# Substitutions in a nanobody against biotin carboxyl carrier protein

The target was the biotin carboxyl carrier protein of acetyl-CoA carboxylase from Bacillota.

Target sequence: MLNTAEIIEIIKAVDQSSIQHFELEQASIRLTINKQAATVRQLPEATEAKPESLPARADDLPKREQTVQPAPEQEALQEIVAPMLGTFYAAAEPGGEPLVKVGQTVTAGTVVCVLEAMKLFNEIAAGVDGEIVDVLVSNEEFVEYGQPLFLVKRKP

Starting nanobody, numbered sequentially along the chain: EVQLVESGGGVVQPGGSLRLSCAASGFTLPIPYEYWYRQAAGIERELIASIDDGGITKYVKSVKGRFTISRDNSENTMYLQMNSLRAEDTGLYYCAKAALSYGAYIGRGTSLTLYWGQGTLVTVSS

Backbone model:
């Protein structure tokens, strides 16, 4: 039987770990912890079916109706930020074609722009896989360290 | 609950004008980027205009000079003024807003959530 102190210790352990979903069930108690911010979608429904549902019981029937996942009303975006200050160039050479365009798929190693500082030109890689949603700065604009340069729709 | 509701779509003749509105509610975190997209039949949804929290606007070449994105913060409403409409402007128009996400930073930049409205239909026909 869990007491309050043990429950607090479990919460601390889950909070300090990389676990994002924790469930404990005993005869008289059920404890569920989720570390994600999107609580509304998780609370109205019971826990969704587990992807690794392999029960030890012989009669297990994995019934997985691919519940129509709600059409995504939201998408995860990631900023690509300037790793240094400098002048932003969308192309590798003056007057050249932009290295990336809105709608273009990139990988983490794809060079998306060039930043020039102190007469040094630094190619900046996307650092994530996904599709370019927006270009947040103009060619030849001065950018500061940490300034957003691109928005990327991440691949799952 | 976050909601984006577009309005102002309709049928208009070539050369005409329409003004689309996007009313927003339920946002609790900052929204640094706001967008209009359109989707013609059989084509993927395309970005056509953007406005950031500093008021900087951008447009794709096919609408630049004809369309104007604007925002009224006192009414939580974003607008798209569409002038000199052409048959190829026909489609479903969506507003979208990229808001900060709770609780997660990826080490190279801020994570955001892009929210979508349901769309408003614009038909340009003679």
């Amino acid at each position: 039987m869990l007491n309050t102190a043990e429950i607090i210790e479990i919460i601390k352990a889950v909070d300090q770990s990389s676990i994002q979903h924790f469930e404990l069930e005993q005869a008289s108690i059920r404890l569920t912890i989720n570390k994600q911010a999107a609580t509304v979608r998780q609370l109205p429904e019971a826990t969704e079916a587990k992807p690794e549902s392999l029960p030890a019981r012989a009669d297990d029937l994995p019934k997985r109706e691919q519940t129509v996942q709600p059409a995504p009303e939201q998408e995860a975006l990631q900023e690509i930020v300037a790793p240094m200050l400098g002048t932003f160039y969308a192309a590798a050479e003056p007057g050249g074609e932009p290295l990336v365009k809105v709608g273009q798929t990139v990988t983490a190693g794809t060079v998306v722009c060039v930043l020039e500082a102190m007469k040094l030109f630094n190619e900046i890689a996307a650092g994530v896989d996904g599709e370019i949603v927006d270009v947040l700065v103009s060619n030849e604009e001065f950018v500061e360290y940490g300034q957003p340069l691109f928005l990327v729709k991440r691949k799952p | 609950e976050v909601q984006l509701v577009e309005s102002g779509g309709g049928v208009v003749q070539p050369g005409g004008s329409l003004r689309l509105s996007c009313a927003a509610s339920g946002f609790t975190l900052p929204i640094p980027y706001e967008y209009w997209y359109r989707q013609a039949a059989g084509i993927e949804r395309e970005l056509i205009a953007s406005i950031d929290d500093g008021g900087i606007t951008k447009y794709v070449k096919s609408v630049k000079g004809r369309f104007t994105i604007s925002r009224d913060n006192s009414e939580n409403t974003m607008y798209l003024q569409m002038n000199s409409l052409r048959a190829e402007d026909t489609g479903l128009y969506y507003c979208a807003k990229a808001a900060l996400s709770y609780g997660a930073y990826i080490g190279r930049g801020t994570s955001l959530t892009l929210y979508w409205g349901q769309g408003t239909l614009v038909t340009v026909s003679s």

All structures and binding outcomes here were computed, and none was measured in an assay.

1. The first design, Arg108→Ile/Leu114→Asn, was predicted to hurt binding relative to the starting nanobody, the initial incumbent. In the binder's CDR3, Arg108 had only grazed target Gln78 and Val81, whereas Leu114 had paired backbones with target Glu75 and packed against Glu75 and Leu77. The variant could not be placed reliably, perhaps because asparagine was a poor substitute for leucine in that packing.

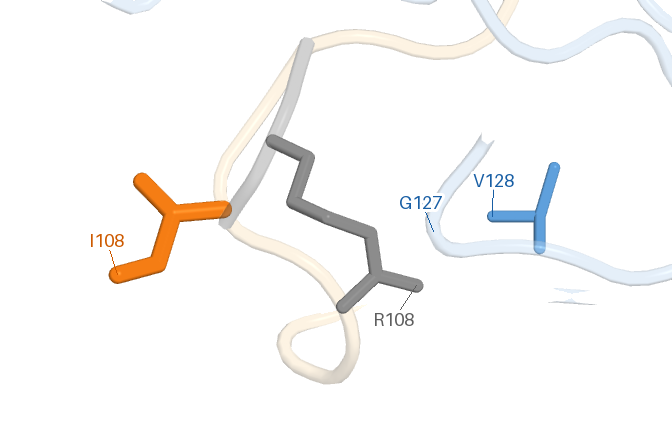
Arg108→Ile with target Gly127 and Val128, showing the old side chain in gray, the new one in orange and target residues in blue. These views use one predicted model apiece and draw its polar contacts as dashes; the discussion ignores those that don't recur across predictions.

2. Tyr33→Phe/Tyr102→Phe made the nanobody a worse binder in the model. Its CDR1 Tyr33 had hydrogen-bonded to target Glu79 and rested against Leu136 and Leu151, while its Tyr102 had no persistent contact. No dependable pose emerged. Phenylalanine keeps the ring but lacks the hydroxyl, so I suspected the lost bond to Glu79.

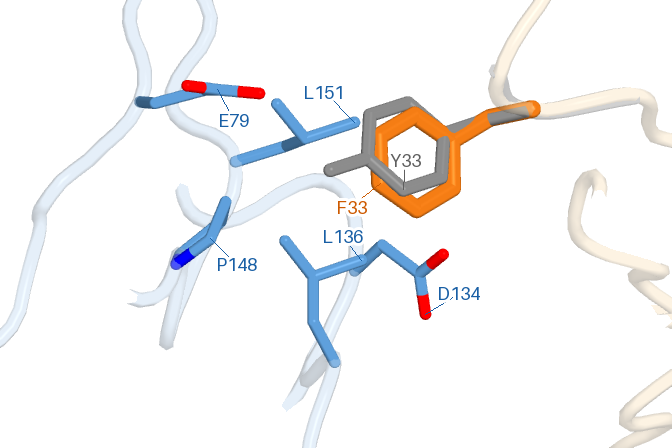
Tyr33→Phe with target Glu79, Leu136 and Leu151.

3. Leu114→Lys/Tyr115→Ser was a predicted regression from the incumbent. These neighboring binder residues had lain along a target strand, Leu114 against Glu75 and Leu77, and Tyr115 against Gln74. Lysine might have been expected to suit the glutamate, but the complex was poorly defined, possibly because two packing side chains went at once.

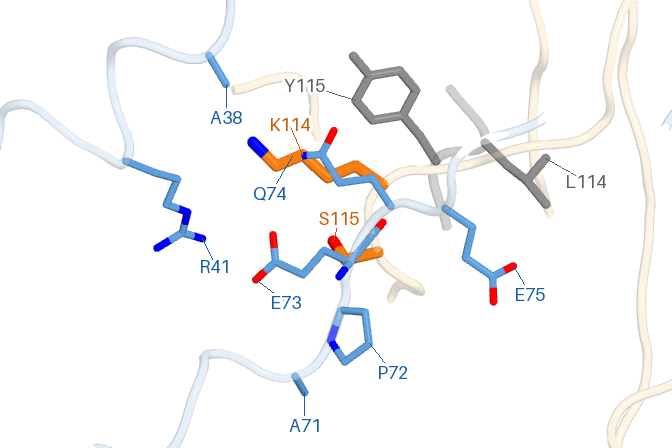
Leu114→Lys/Tyr115→Ser with target Glu73, Gln74 and Glu75.

4. The Tyr35→Lys/Gly109→Tyr variant was expected to bind less avidly than the incumbent. Binder Tyr35 had both hydrogen-bonded to and packed against target Asp134, and the Gly109 backbone had bonded to target Gln78. With no trustworthy new pose, either losing the phenol or restricting a flexible glycine remained a plausible cause.

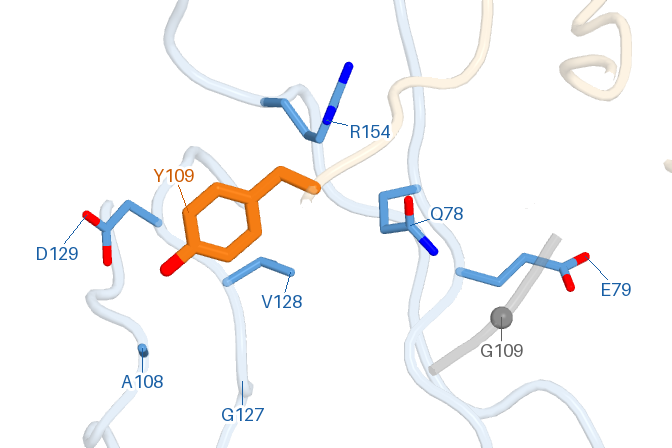
Gly109→Tyr with target Gln78, Glu79 and Arg154.

5. The calculations indicated that Leu112→Arg/Thr113→Lys disfavored complex formation. Binder Leu112 had paired backbones with target Leu77 and nestled among Leu77, Glu79 and Leu151, while binder Thr113 had touched target Gln74. The new contacts were uncertain, but a charged group would probably sit poorly between two leucines.

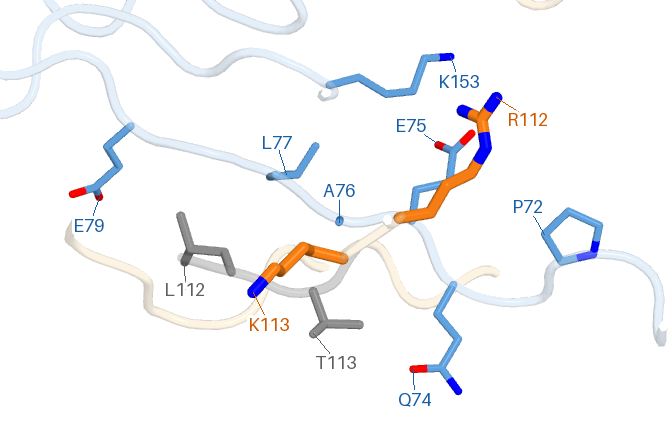
Leu112→Arg/Thr113→Lys with target Gln74, Leu77 and Glu79.

6. Next came Tyr35→Asn/Arg108→Asn, which hurt predicted binding. The model settled on no clear arrangement. Asparagine can donate a hydrogen bond, but it may have been too short to reach target Asp134 as binder Tyr35 had. Binder Arg108 had little contact to lose.

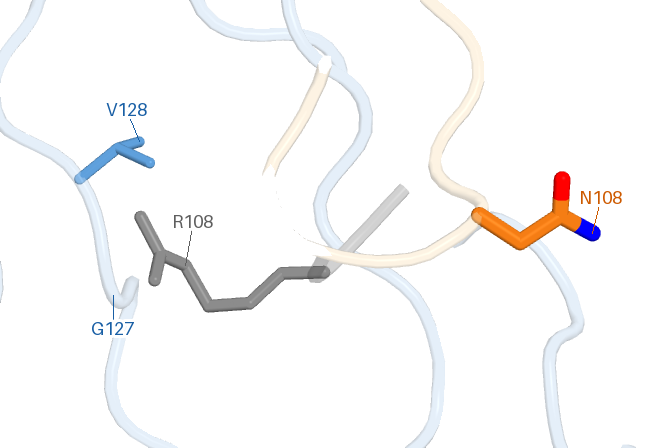
Arg108→Asn with target Gly127 and Val128.

7. With Ser50→Tyr/Leu114→Asn, the nanobody was computed to bind worse. Its CDR2 Ser50 had made no lasting target contact, and the variant's position was unresolved. Removing binder Leu114 from target Glu75 and Leu77 echoed the first design, although the added bulk at position 50 could also have mattered.

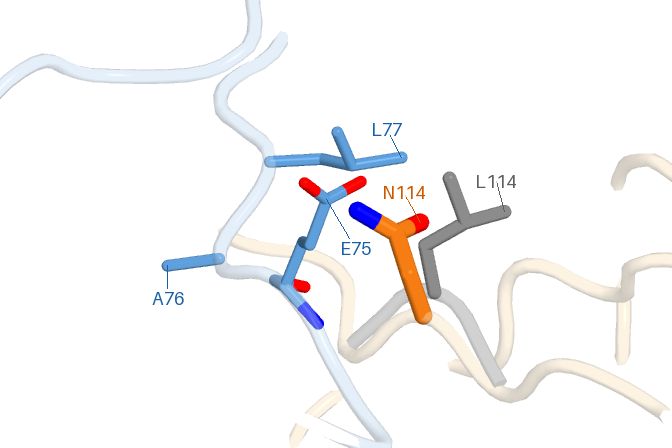
Leu114→Asn with target Glu75, Ala76 and Leu77.

8. Tyr35→Leu/Leu114→Lys marked a step back from the incumbent in predicted binding. Leucine at binder position 35 had no hydroxyl to offer target Asp134, and lysine introduced a charge where Leu114 had met target Leu77. Either could have accounted for the lack of a convincing pose.

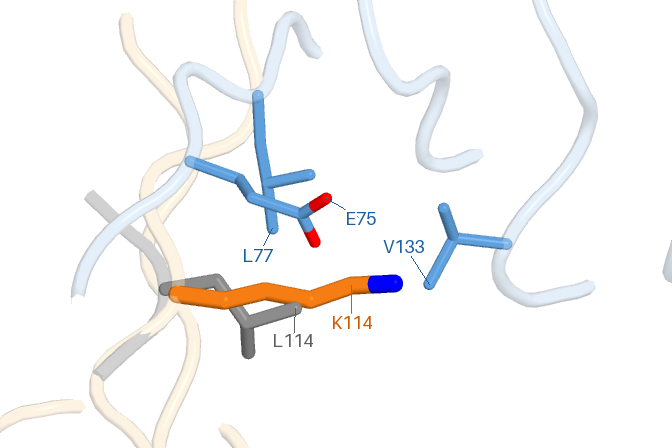
Leu114→Lys with target Glu75, Leu77 and Val133.

9. The Thr110→His/Leu114→Lys variant was predicted to hold the target less tightly than the incumbent. Binder Thr110 had engaged target Glu79 through packing and through backbone and side-chain hydrogen bonds. No reliable complex resulted, but Lys114 had already appeared in two poorer designs, so histidine could not be singled out.

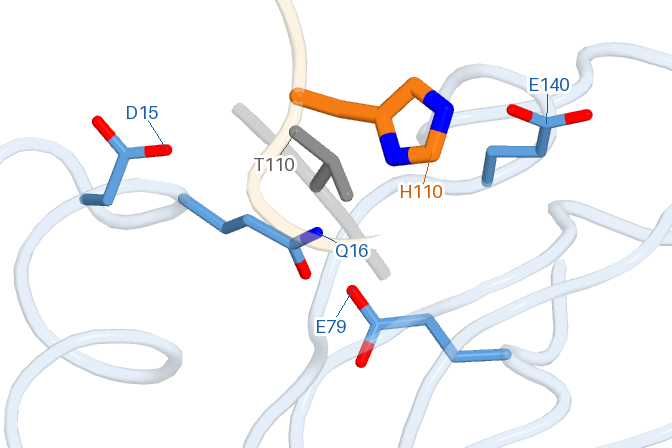
Thr110→His with target Glu79 and Glu140.

10. By calculation, Ile106→Pro/Gly109→Gln made complex formation less favorable. Binder Ile106 had leaned on target Arg154, and the Gly109 backbone had bonded to target Gln78. Adding a proline and removing a glycine both restrict a backbone and may have distorted CDR3, though the structure was too uncertain to show it.

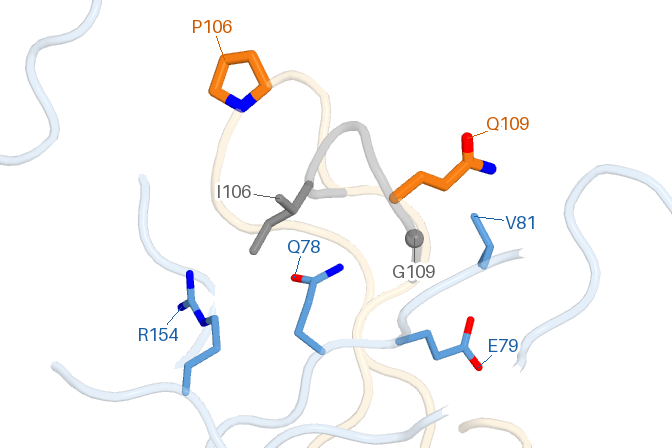
Ile106→Pro/Gly109→Gln with target Gln78, Glu79, Val81 and Arg154.

11. As for Tyr33→Ser/Leu114→Phe, it weakened modelled binding. Serine was probably too small to span target Glu79, Leu136 and Leu151 as binder Tyr33 had. Phenylalanine kept binder position 114 hydrophobic but changed its shape. The pose was again ill defined, and the starting nanobody remained the incumbent.

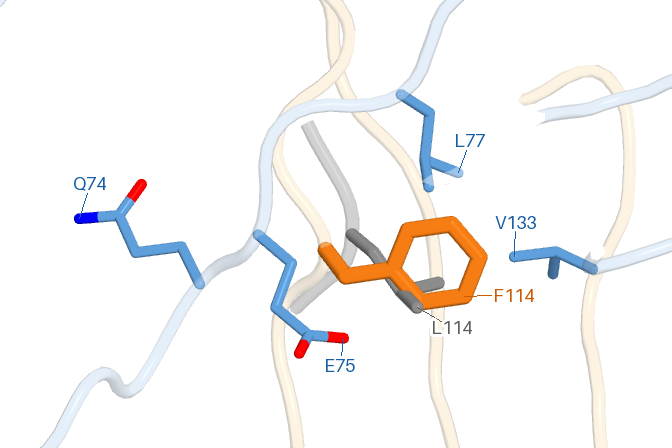
Leu114→Phe with target Gln74, Glu75 and Leu77.

12. Ile56→Arg/Arg108→Gly made the nanobody a far better predicted binder. In CDR2, Ile56 had lacked a stable partner, whereas Arg56 hydrogen-bonded to target Ser138 and formed a salt bridge with Glu141. Binder Gly108 only brushed target Val81, and the pose shifted. A long cationic side chain reaching an acidic site seemed the likeliest explanation, though glycine may also have relaxed CDR3. Both substitutions were carried forward.

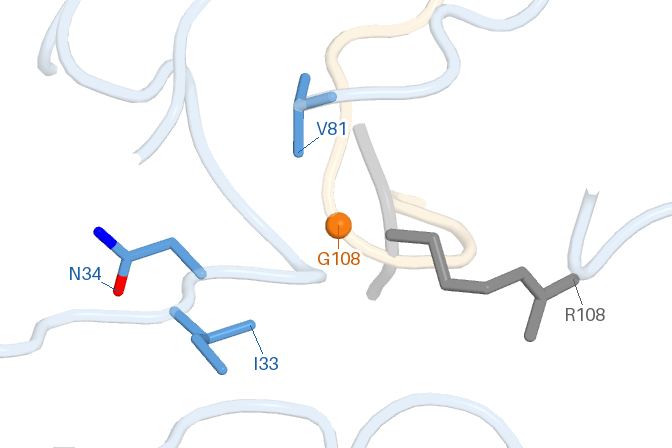
Arg108→Gly with target Ile33, Asn34 and Val81.

13. Arg56→Ile/Ala98→Phe was a large computed regression from the new incumbent. It removed the arginine that had engaged target Ser138 and Glu141, and put a ring where binder Ala98 had just reached target Leu77. No credible pose remained. Since the starting design had docked with Ile56, crowding by Phe98 may have contributed.

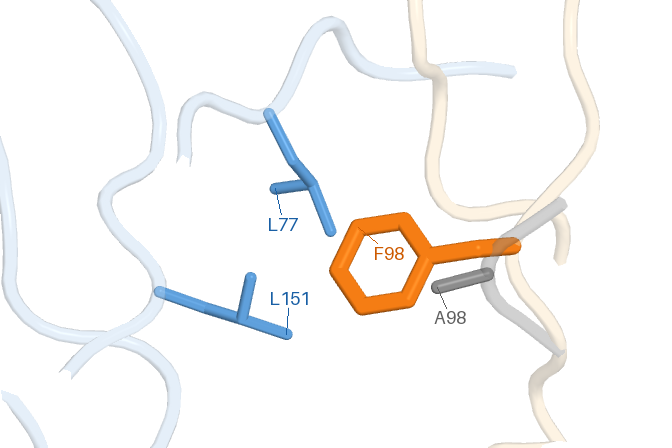
Ala98→Phe with target Leu77 and Leu151.

14. The Ala104→Ser/Gly107→Asn variant was expected to bind more avidly than the incumbent. Neither CDR3 position had touched the target consistently before. In a shifted pose, Ser104 skimmed target Gln78, and Asn107 skimmed target Val81 and Gly127. Such light contacts did not really explain the gain, but this design became the incumbent.

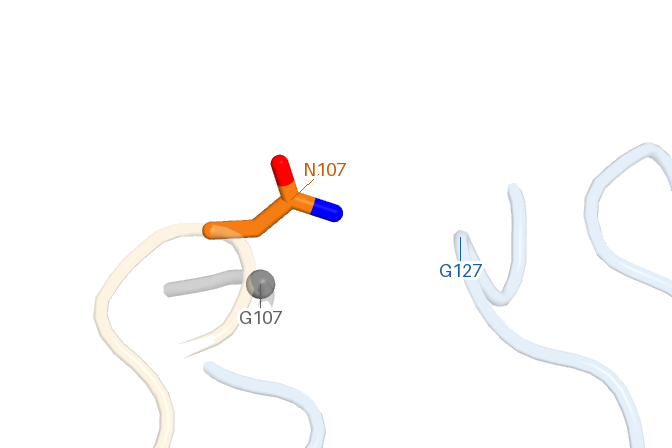
Gly107→Asn with target Gly127.

15. The calculations indicated that Ile106→Gly/Ser111→Glu disfavored the complex. Binder Ile106 had by then packed against target Gln78 and Val128, and glycine kept neither contact. Binder position 111 traded a hydrogen bond to target Gln78 for a salt bridge with Arg154. As the pose moved, binder Thr110 gained a hydrogen bond to target Glu79 but lost its backbone bond to Gln78, and binder Leu114 regained packing against target Glu75. The losses around Gln78 apparently outweighed the gains, and the incumbent stayed.

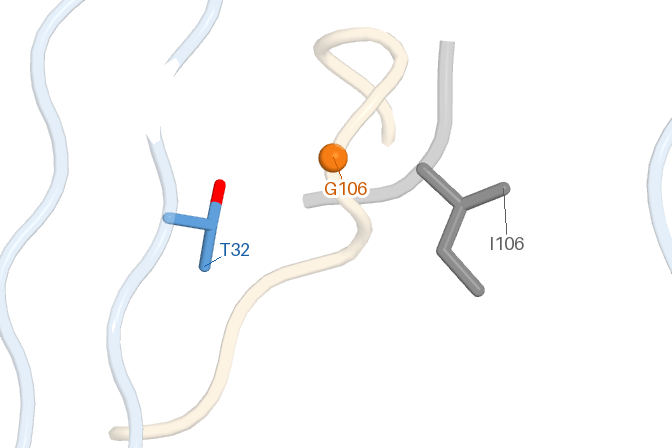
Ile106→Gly with target Thr32.

16. Tyr102→Gly/Thr110→Arg was a predicted improvement on the incumbent. Binder Arg110 preserved threonine's backbone bonds to target Gln78 and Glu79 and its packing against Glu79, while adding a salt bridge to that glutamate. Binder position 102 had no sustained contact before or after. The added charge pair was therefore the more probable cause, though it was not tested alone. Both substitutions were kept.

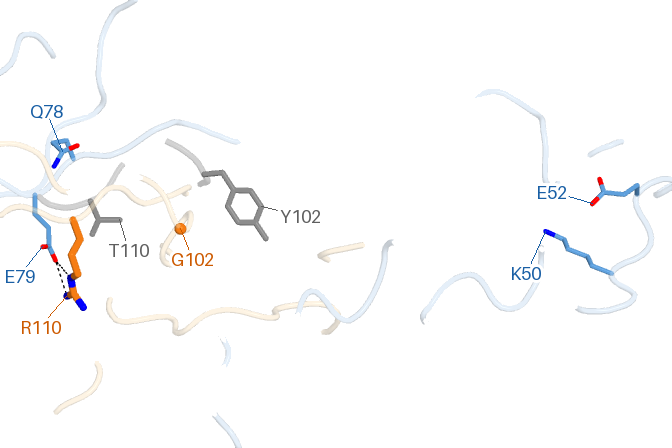
Tyr102→Gly/Thr110→Arg with target Lys50, Glu52, Gln78 and Glu79.

Design 16 was the best overall, with a confidently modelled interface and far better predicted binding than the start. It carried Ile56→Arg/Tyr102→Gly/Ala104→Ser/Gly107→Asn/Arg108→Gly/Thr110→Arg.

Final sequence: EVQLVESGGGVVQPGGSLRLSCAASGFTLPIPYEYWYRQAAGIERELIASIDDGGRTKYVKSVKGRFTISRDNSENTMYLQMNSLRAEDTGLYYCAKAALSGGSYINGGRSLTLYWGQGTLVTVSS

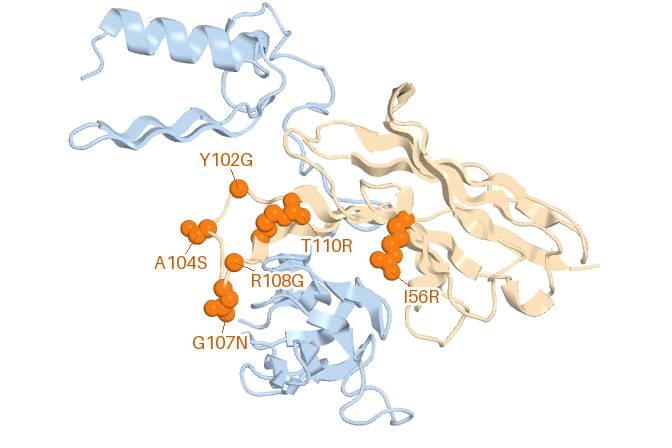
The whole final complex, with the target pale blue, the binder pale orange and side chains that differ from the start as orange spheres.

The predictions favored a binder that ran alongside the target strand from Glu73 to Glu79. Binder Arg110, Leu112, Leu114 and Trp116 paired backbones with target Glu79, Leu77, Glu75 and Glu73, respectively. The preferred designs kept leucine at 112 and 114, Thr113 and Tyr115 against target Gln74, and Ile106, Gly109 and Ser111 around target Gln78. Tyrosine appeared to suit binder positions 33 and 35, combining packing with hydrogen bonds to target Glu79 and Asp134.

Around that core, the models favored basic side chains within reach of target carboxylates: binder Arg45 with Glu73, Arg56 with Glu141, Lys58 with Asp134 and Arg110 with Glu79. They disfavored designs that replaced the packing leucines, even with positive charges, altered Tyr33 or Tyr35, or gave up contacts with target Gln78. Because every design changed two residues together, these preferences for individual positions remained inferences.